Researcher: The target is a carrier domain-containing protein from Actinomycetes: MQSETQSMIENVARKNLARVLESDVAPGDLDLDTDLAGDYGLTSLNKVVFLMSACDEAGVSLASFTEPDVAGMTTLREVTEALTRHAGEVA

The starting binder is a nanobody: QLQLVESGGGLVQAGGSMRLSCAASGSIITDLQGWHRQAPGKQRELVAAILGDGTRYDDSVKGRFTISRDNTKNTVYLQMNSLKVEDTAVYYCARLAFVGGHLYPYWGQGTQVTVSS

A model of the two together, with the target as the first chain:
Amino acid sequence: MQSETQSMIENVARKNLARVLESDVAPGDLDLDTDLAGDYGLTSLNKVVFLMSACDEAGVSLASFTEPDVAGMTTLREVTEALTRHAGEVA
Amino acid sequence: QLQLVESGGGLVQAGGSMRLSCAASGSIITDLQGWHRQAPGKQRELVAAILGDGTRYDDSVKGRFTISRDNTKNTVYLQMNSLKVEDTAVYYCARLAFVGGHLYPYWGQGTQVTVSS
Repeated sequence: MQSETQSMIENVARKNLARVLESDVAPGDLDLDTDLAGDYGLTSLNKVVFLMSACDEAGVSLASFTEPDVAGMTTLREVTEALTRHAGEVA
Repeated sequence: QLQLVESGGGLVQAGGSMRLSCAASGSIITDLQGWHRQAPGKQRELVAAILGDGTRYDDSVKGRFTISRDNTKNTVYLQMNSLKVEDTAVYYCARLAFVGGHLYPYWGQGTQVTVSS
């Protein structure tokens, strides 16, 4: 069941991913299940920039994420779900 | 433990140049280093970032600002040229590092940059 928090966090993630990608894709046109690195060309630098800005805007602590967590989030859906799980946690 | 100290801010006339420095004290392997800024009434925004050989700039500063680092001094720089009144903000340096397997952001205290017309 999606919550208002999950919807807000998805919008935050979409906006921040669109910002870091080197294309003109609108946030609403990003596909939740497309591979970030392989298909959207998200570099390691831009993935970390994306996560930092998304966490800041969503109020999620970056310390909630381990190195395997960052490596394992390969789609926008996975990022949104991870941010939602950690929403409101204190580092 | 890591502490970040910015320096180099101040007042400059539009069209001028300024160089910000961010020195780290302590010993931590950092993955991402960067500069952010926050203007009055606005949200904090990324200005420039460096990771390995990769750099990234906000569109509003491309061609005018350059991020660089000096590993021998554990210092990251932001060279700001052709400054505009719109660049007026508090500038913060930041680093992201894995500590104990978790990703930690470290922030400097901020340095004010004011660009006068």

Where do they meet?

Modeller: All structures and outcomes here are computed, not measured. Numbering is sequential along each chain. The site is mostly helical. The binder's CDR2 lies against target R19, V20 and the stretch from S44 to V49. CDR1 and the framework touch target V48, V49 and M52, while CDR3 reaches M52 and runs along L62 to E67.

Researcher: The first trial is F98->R in CDR3, where the phenylalanine rests on target T66 and E67. True or false: this boosts affinity.

Modeller: False; predicted affinity stays about level. Arginine forms a salt bridge with target E67 but loses T66, perhaps an even trade. The start remains the best design so far.

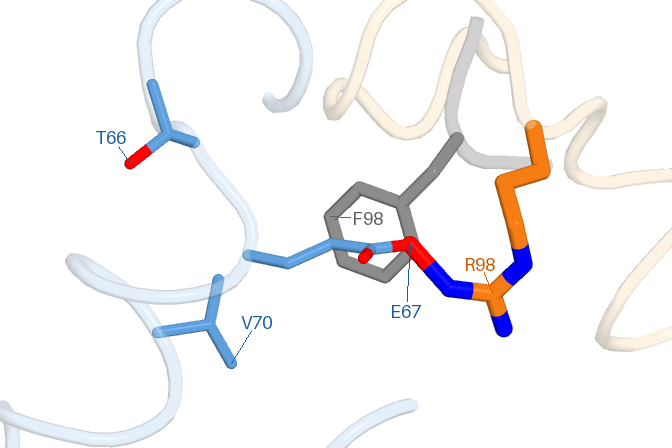
F98->R beside target T66, E67 and V70, with the old side chain gray, the new one orange and target residues blue. Each close-up shows one of several predicted models, with close polar atoms joined by dashes; the description keeps to bonds found in a majority of the models.

Researcher: Binder R56, in CDR2, hydrogen-bonds to target N46 and the backbone of R19 and V20, and touches V20 and V49. Does the R56->I variant hold on as well?

Modeller: No, it is predicted to hold on less well. No reliable pose emerges, but isoleucine's side chain cannot donate hydrogen bonds, which probably matters.

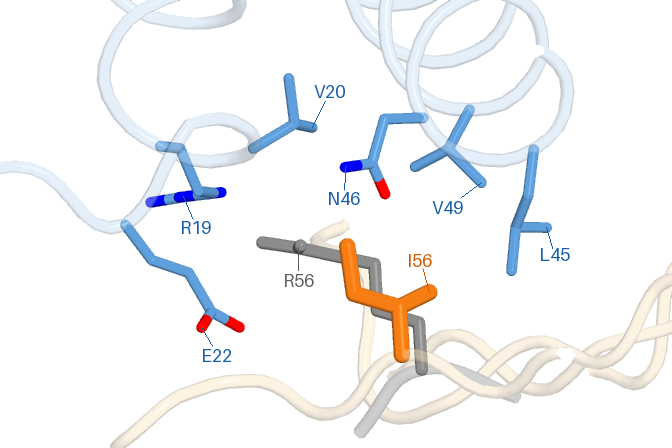
R56->I with target R19, V20, N46 and V49.

Researcher: G54->D changes a CDR2 glycine that only grazes target L45. Beneficial, detrimental or neutral?

Modeller: Beneficial, in the prediction. Aspartate hydrogen-bonds to target T43 and rests against L45, which binder R56 now touches too. A short polar side chain seems to reach partners that glycine cannot. D54 is carried forward.

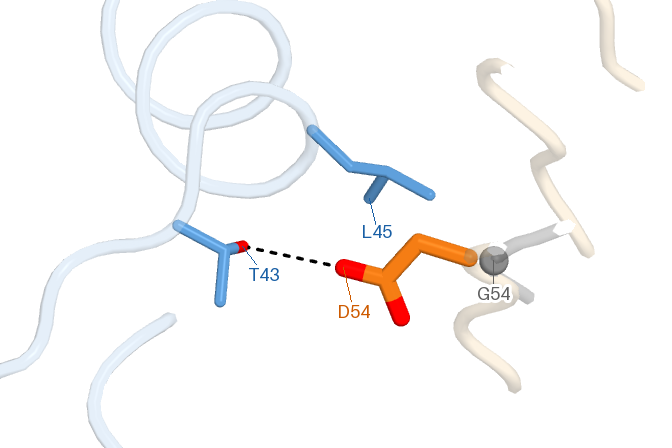
G54->D with target T43 and L45.

Researcher: In that design, binder F98 touches just target E67. Does F98->M cost any binding?

Modeller: Yes, modelled binding drops. Methionine still touches target E67, so the contacts don't explain it, though a flexible chain may sit less snugly than a flat ring.

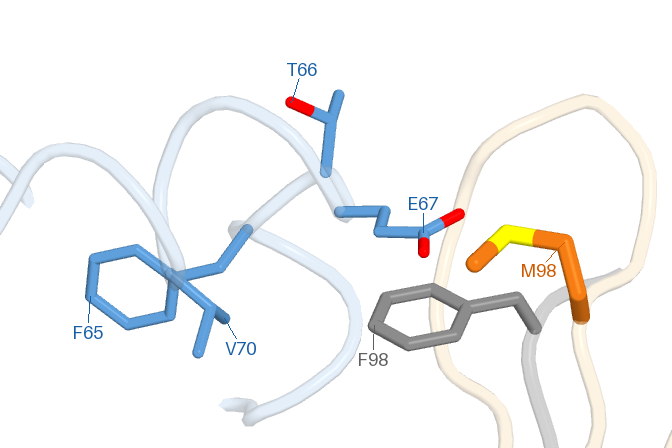
F98->M with target F65, T66, E67 and V70.

Researcher: Binder L51, in CDR2, sits against target S44 and L45. Rate L51->V as positive, negative or null for affinity.

Modeller: Strongly negative, by prediction. The variant cannot be placed with confidence. Valine is shorter and branches nearer the backbone, so it may fail to reach that surface.

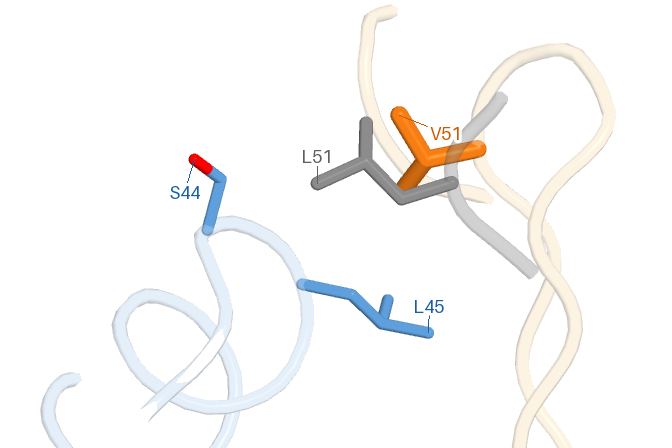
L51->V with target S44 and L45.

Researcher: D54->F replaces the CDR2 aspartate that bonds to target T43 and touches L45. Does it bind better?

Modeller: No, it is predicted to bind far worse, with no dependable pose to inspect. Since glycine and aspartate both fare better, the ring may simply be too bulky here.

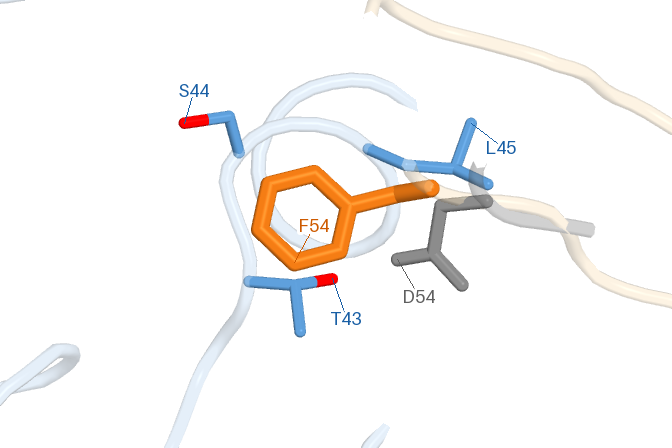
D54->F with target T43, S44 and L45.

Researcher: Binder P105, in CDR3, has no consistent target contact in the best design so far. True or false: P105->D raises affinity.

Modeller: True, computed affinity goes up. Aspartate lies against target L62, and binder F98 now reaches target V70. No salt bridge appears for D105, so removing proline's backbone constraint may be what lets the loop settle. D105 is kept alongside D54.

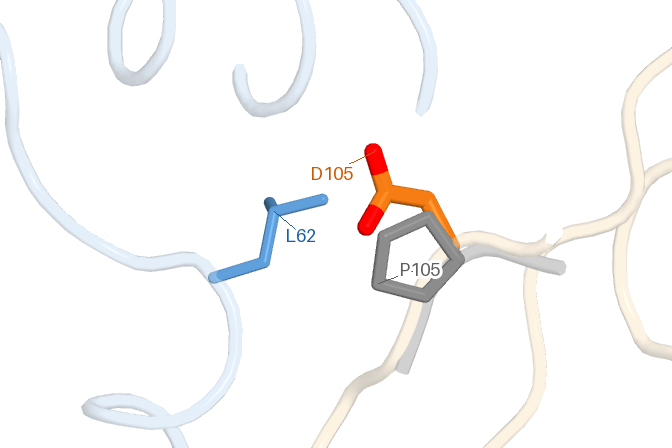
P105->D with target L62.

Researcher: L51->D puts a charge where the CDR2 leucine meets target S44 and L45. Does this variant hold on as well as before?

Modeller: No, its predicted hold is much weaker. Aspartate keeps target L45 but loses S44. Burying a carboxylate against leucine is probably costly and, like valine, aspartate offers less nonpolar reach.

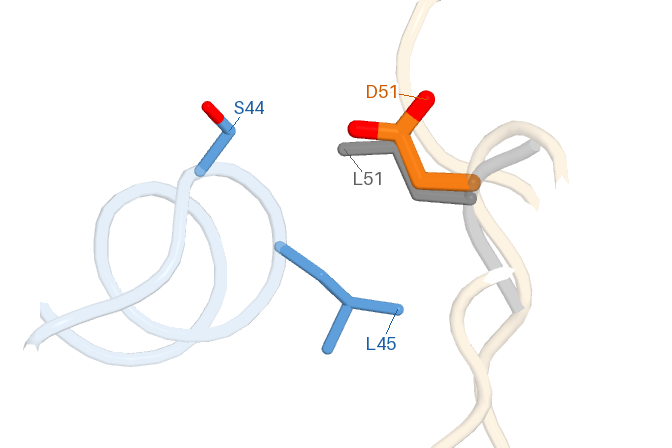
L51->D with target S44 and L45.

Researcher: Binder F98 now spans target T66, E67 and V70. Choose a label for F98->L: beneficial, detrimental or neutral.

Modeller: Detrimental, by a large predicted margin. Leucine retains only target E67. Binder H102 picks up target T66, while binder L96 loses target M52. Hydrophobicity alone seems insufficient without the ring's breadth.

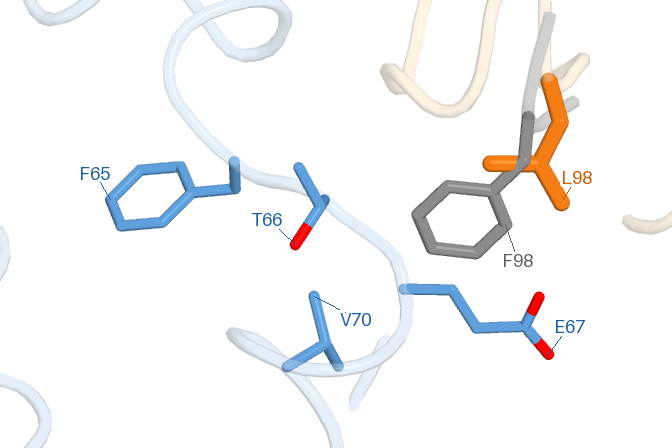
F98->L with target T66, E67 and V70.

Researcher: Binder I50, in CDR2, only brushes target L45. Does I50->Y cost us anything?

Modeller: Yes, a great deal of predicted binding. Tyrosine also just brushes target L45, and binder D54 loses its contact there. Salt bridges appear from binder R44 to target D56 and from binder E45 to target R19. The larger residue may shift the nanobody into a poorer overall fit.

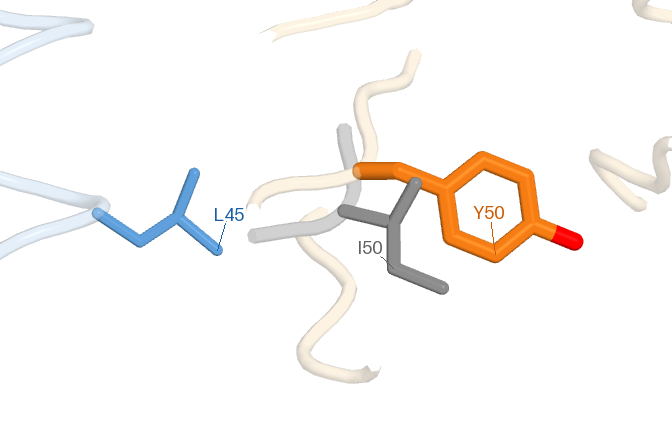
I50->Y with target L45.

Researcher: Binder R56 currently hydrogen-bonds to target R19, V20 and N46, touches V20, L45 and V49, and forms a salt bridge with E22. Is R56->F positive, negative or null?

Modeller: Negative, with a steep fall expected. The ring touches only target R19. Binder D58 gains a salt bridge to that residue, but this apparently cannot replace arginine's polar network.

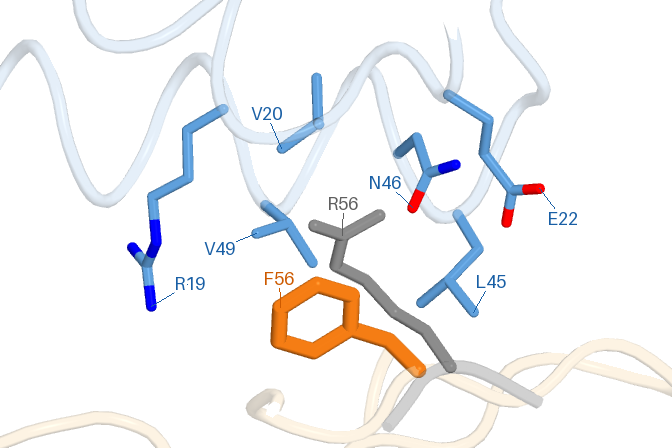
R56->F with target R19, V20, E22 and N46.

Researcher: F98->K puts lysine in place of the CDR3 ring lying on target T66, E67 and V70. Does binding improve?

Modeller: No, computed binding is far worse. Lysine pairs with target E67 but gives up T66 and V70. Arginine made that salt bridge and broke even, possibly because its flat end mimics a ring better, or because the starting design had no V70 contact to lose.

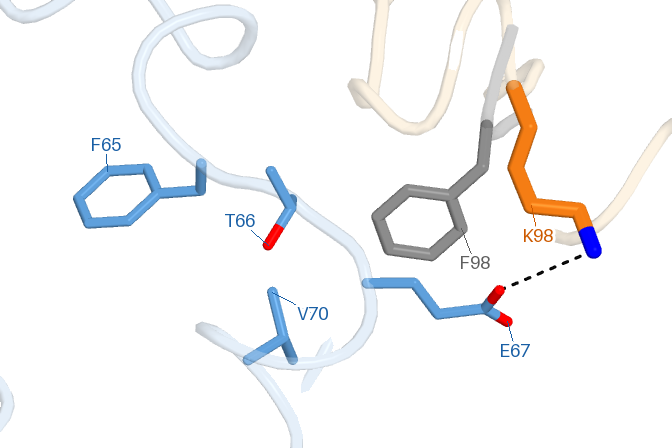
F98->K with target T66, E67 and V70.

Researcher: R56->L replaces the CDR2 arginine that links target R19, V20, E22 and N46. True or false: affinity rises.

Modeller: False; predicted affinity falls sharply. Leucine preserves the nonpolar contacts with target L45 and V49 but none of the polar ones, and binder K62 loses a salt bridge to target E22. That suggests arginine's charged tip matters more than its hydrocarbon stem.

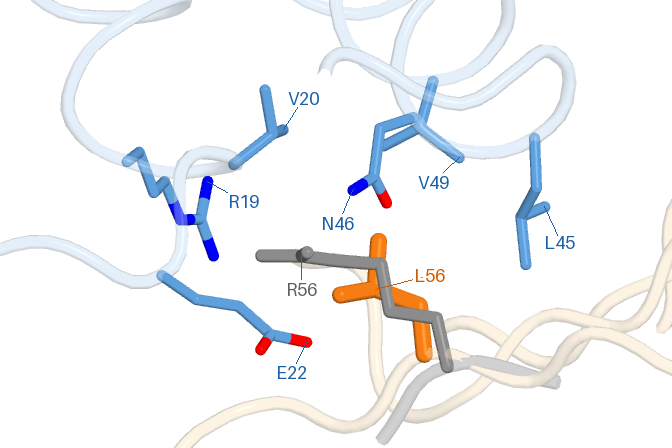
R56->L with target R19, V20, E22, L45, N46 and V49.

Researcher: R56->W puts a larger side chain among those same partners. Does this variant hold on as well?

Modeller: No, far less well in the prediction. Tryptophan rests on target L45 and V49, while binder L46 and D58 pick up polar contacts with target R19. Its ring can donate a hydrogen bond but makes none here, so size seems no substitute for well-placed donors.

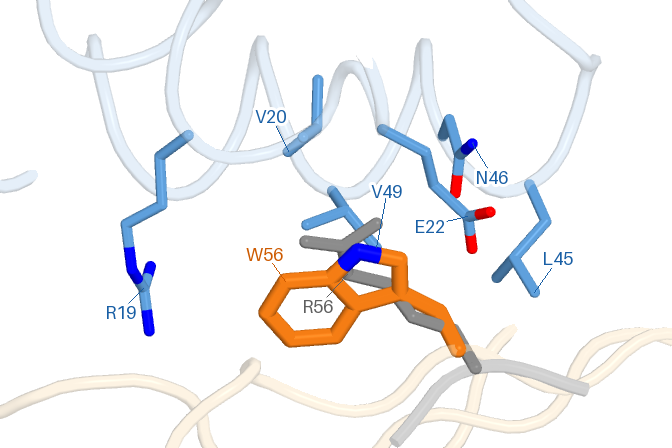
R56->W with target R19, L45, N46 and V49.

Researcher: R56->G removes the side chain making those bonds altogether. Beneficial, detrimental or neutral?

Modeller: Severely detrimental, as modelled. Glycine is left with a glancing contact to target L45. Because tiny and bulky replacements both suffer, the missing arginine interactions are a likelier cause than crowding.

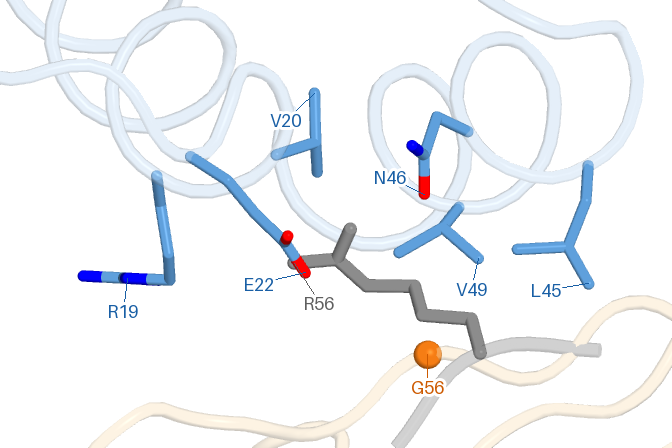
R56->G with target R19, V20, L45 and N46.

Researcher: Binder L96, in CDR3, leans on target M52. Does the mutation L96->A cost any binding?

Modeller: No, it gains predicted binding. Alanine only skims target V48 and M52, but binder L32 and A49 now meet target L45, while binder R56 loses target V49. Trimming the side chain may let neighbouring surfaces seat more closely. A96 joins D54 and D105 in the best design so far.

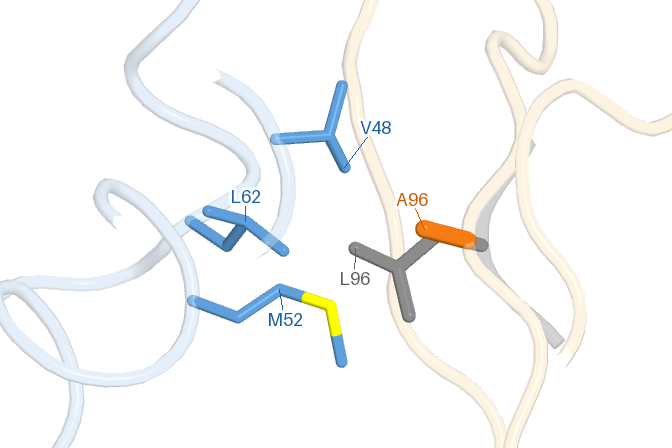
L96->A with target V48, M52 and L62.

Researcher: In this design, binder R56 bonds to target R19, V20 and N46 and touches V20 and L45. Rate R56->L here: positive, negative or null?

Modeller: Negative, the prediction says, though less drastically than before. Leucine contacts target V20, L45, N46 and V49, and binder R44 and E45 gain salt bridges. Even with that packing, the lost hydrogen bonds probably tip the balance.

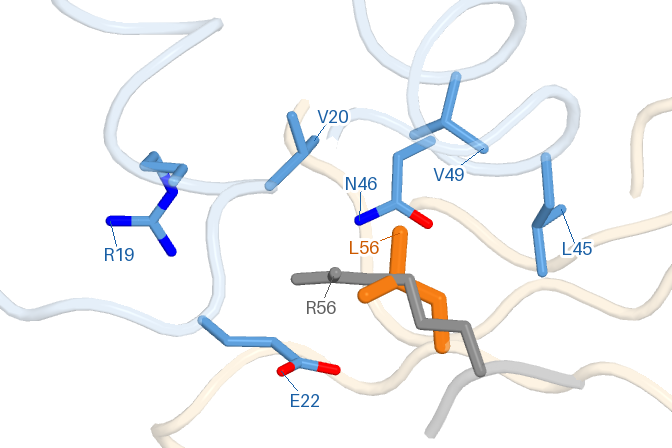
R56->L with target V20, L45, N46 and V49.

Researcher: D105->K reverses the charge of the CDR3 residue lying against target L62. Does it bind better?

Modeller: No, it is expected to bind worse. Lysine keeps target L62, adds M52 and forms a salt bridge with target D56, so its own contacts don't explain the drop. Binder A49 does lose target L45, which may signal poorer seating.

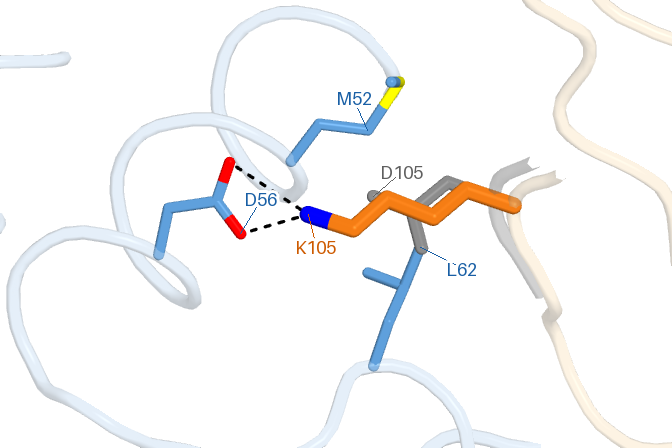
D105->K with target M52, D56 and L62.

Researcher: With A96 in place, binder F98 still covers target T66, E67 and V70. True or false: F98->L boosts affinity in this setting.

Modeller: False; computed affinity again drops a long way. Leucine holds only target E67. Binder H102 trades packing against target A63 for T66, and binder A49 loses target L45. The ring's broad coverage appears important in both settings.

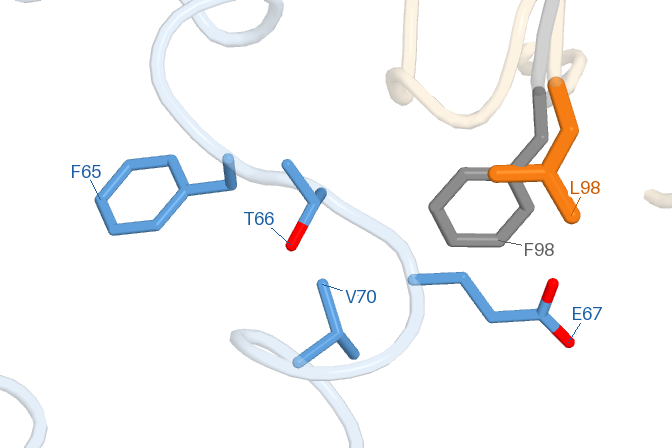
F98->L with target F65, T66, E67 and V70.

Researcher: Which design ranks highest overall?

Modeller: The one combining G54->D, L96->A and P105->D: QLQLVESGGGLVQAGGSMRLSCAASGSIITDLQGWHRQAPGKQRELVAAILGDDTRYDDSVKGRFTISRDNTKNTVYLQMNSLKVEDTAVYYCARAAFVGGHLYDYWGQGTQVTVSS

It is predicted to bind far better than the start, with moderate confidence in the modelled interface.

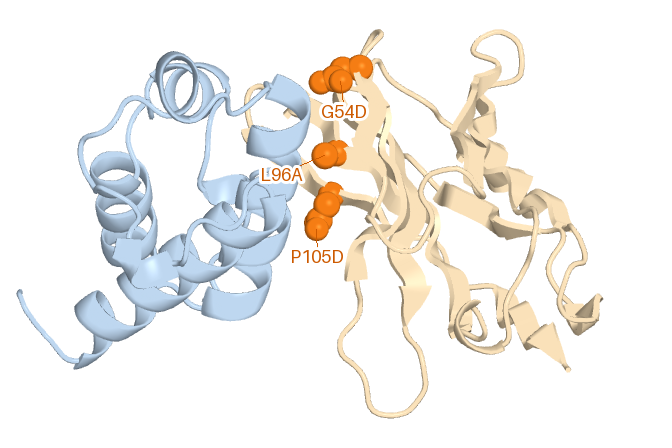
The final complex, with the target pale blue, the binder pale orange and the side chains of binder D54, A96 and D105 as orange spheres.

Researcher: So what does this target want from a binder?

Modeller: The predictions favor arginine at binder position 56, donating hydrogen bonds to target N46 and the backbone of R19 and V20, and phenylalanine at 98, spread over target T66, E67 and V70. They also favor close packing around target L45, with leucine at binder position 51 and a compact aspartate at 54, although that aspartate's hydrogen bond to target T43 is absent from the final model.

In CDR3, they prefer a small alanine at 96, and aspartate over proline or lysine at 105. That loop also pairs backbone to backbone, binder G101 with target E67 and binder L103 with target A63 and F65, though no trial mutates those positions.

The predictions argue against nonpolar residues or glycine at binder position 56, leucine, methionine or lysine at 98, valine or aspartate at 51, and large rings at 50 or 54. They also caution against chasing salt bridges, since several variants gain one and still rank lower.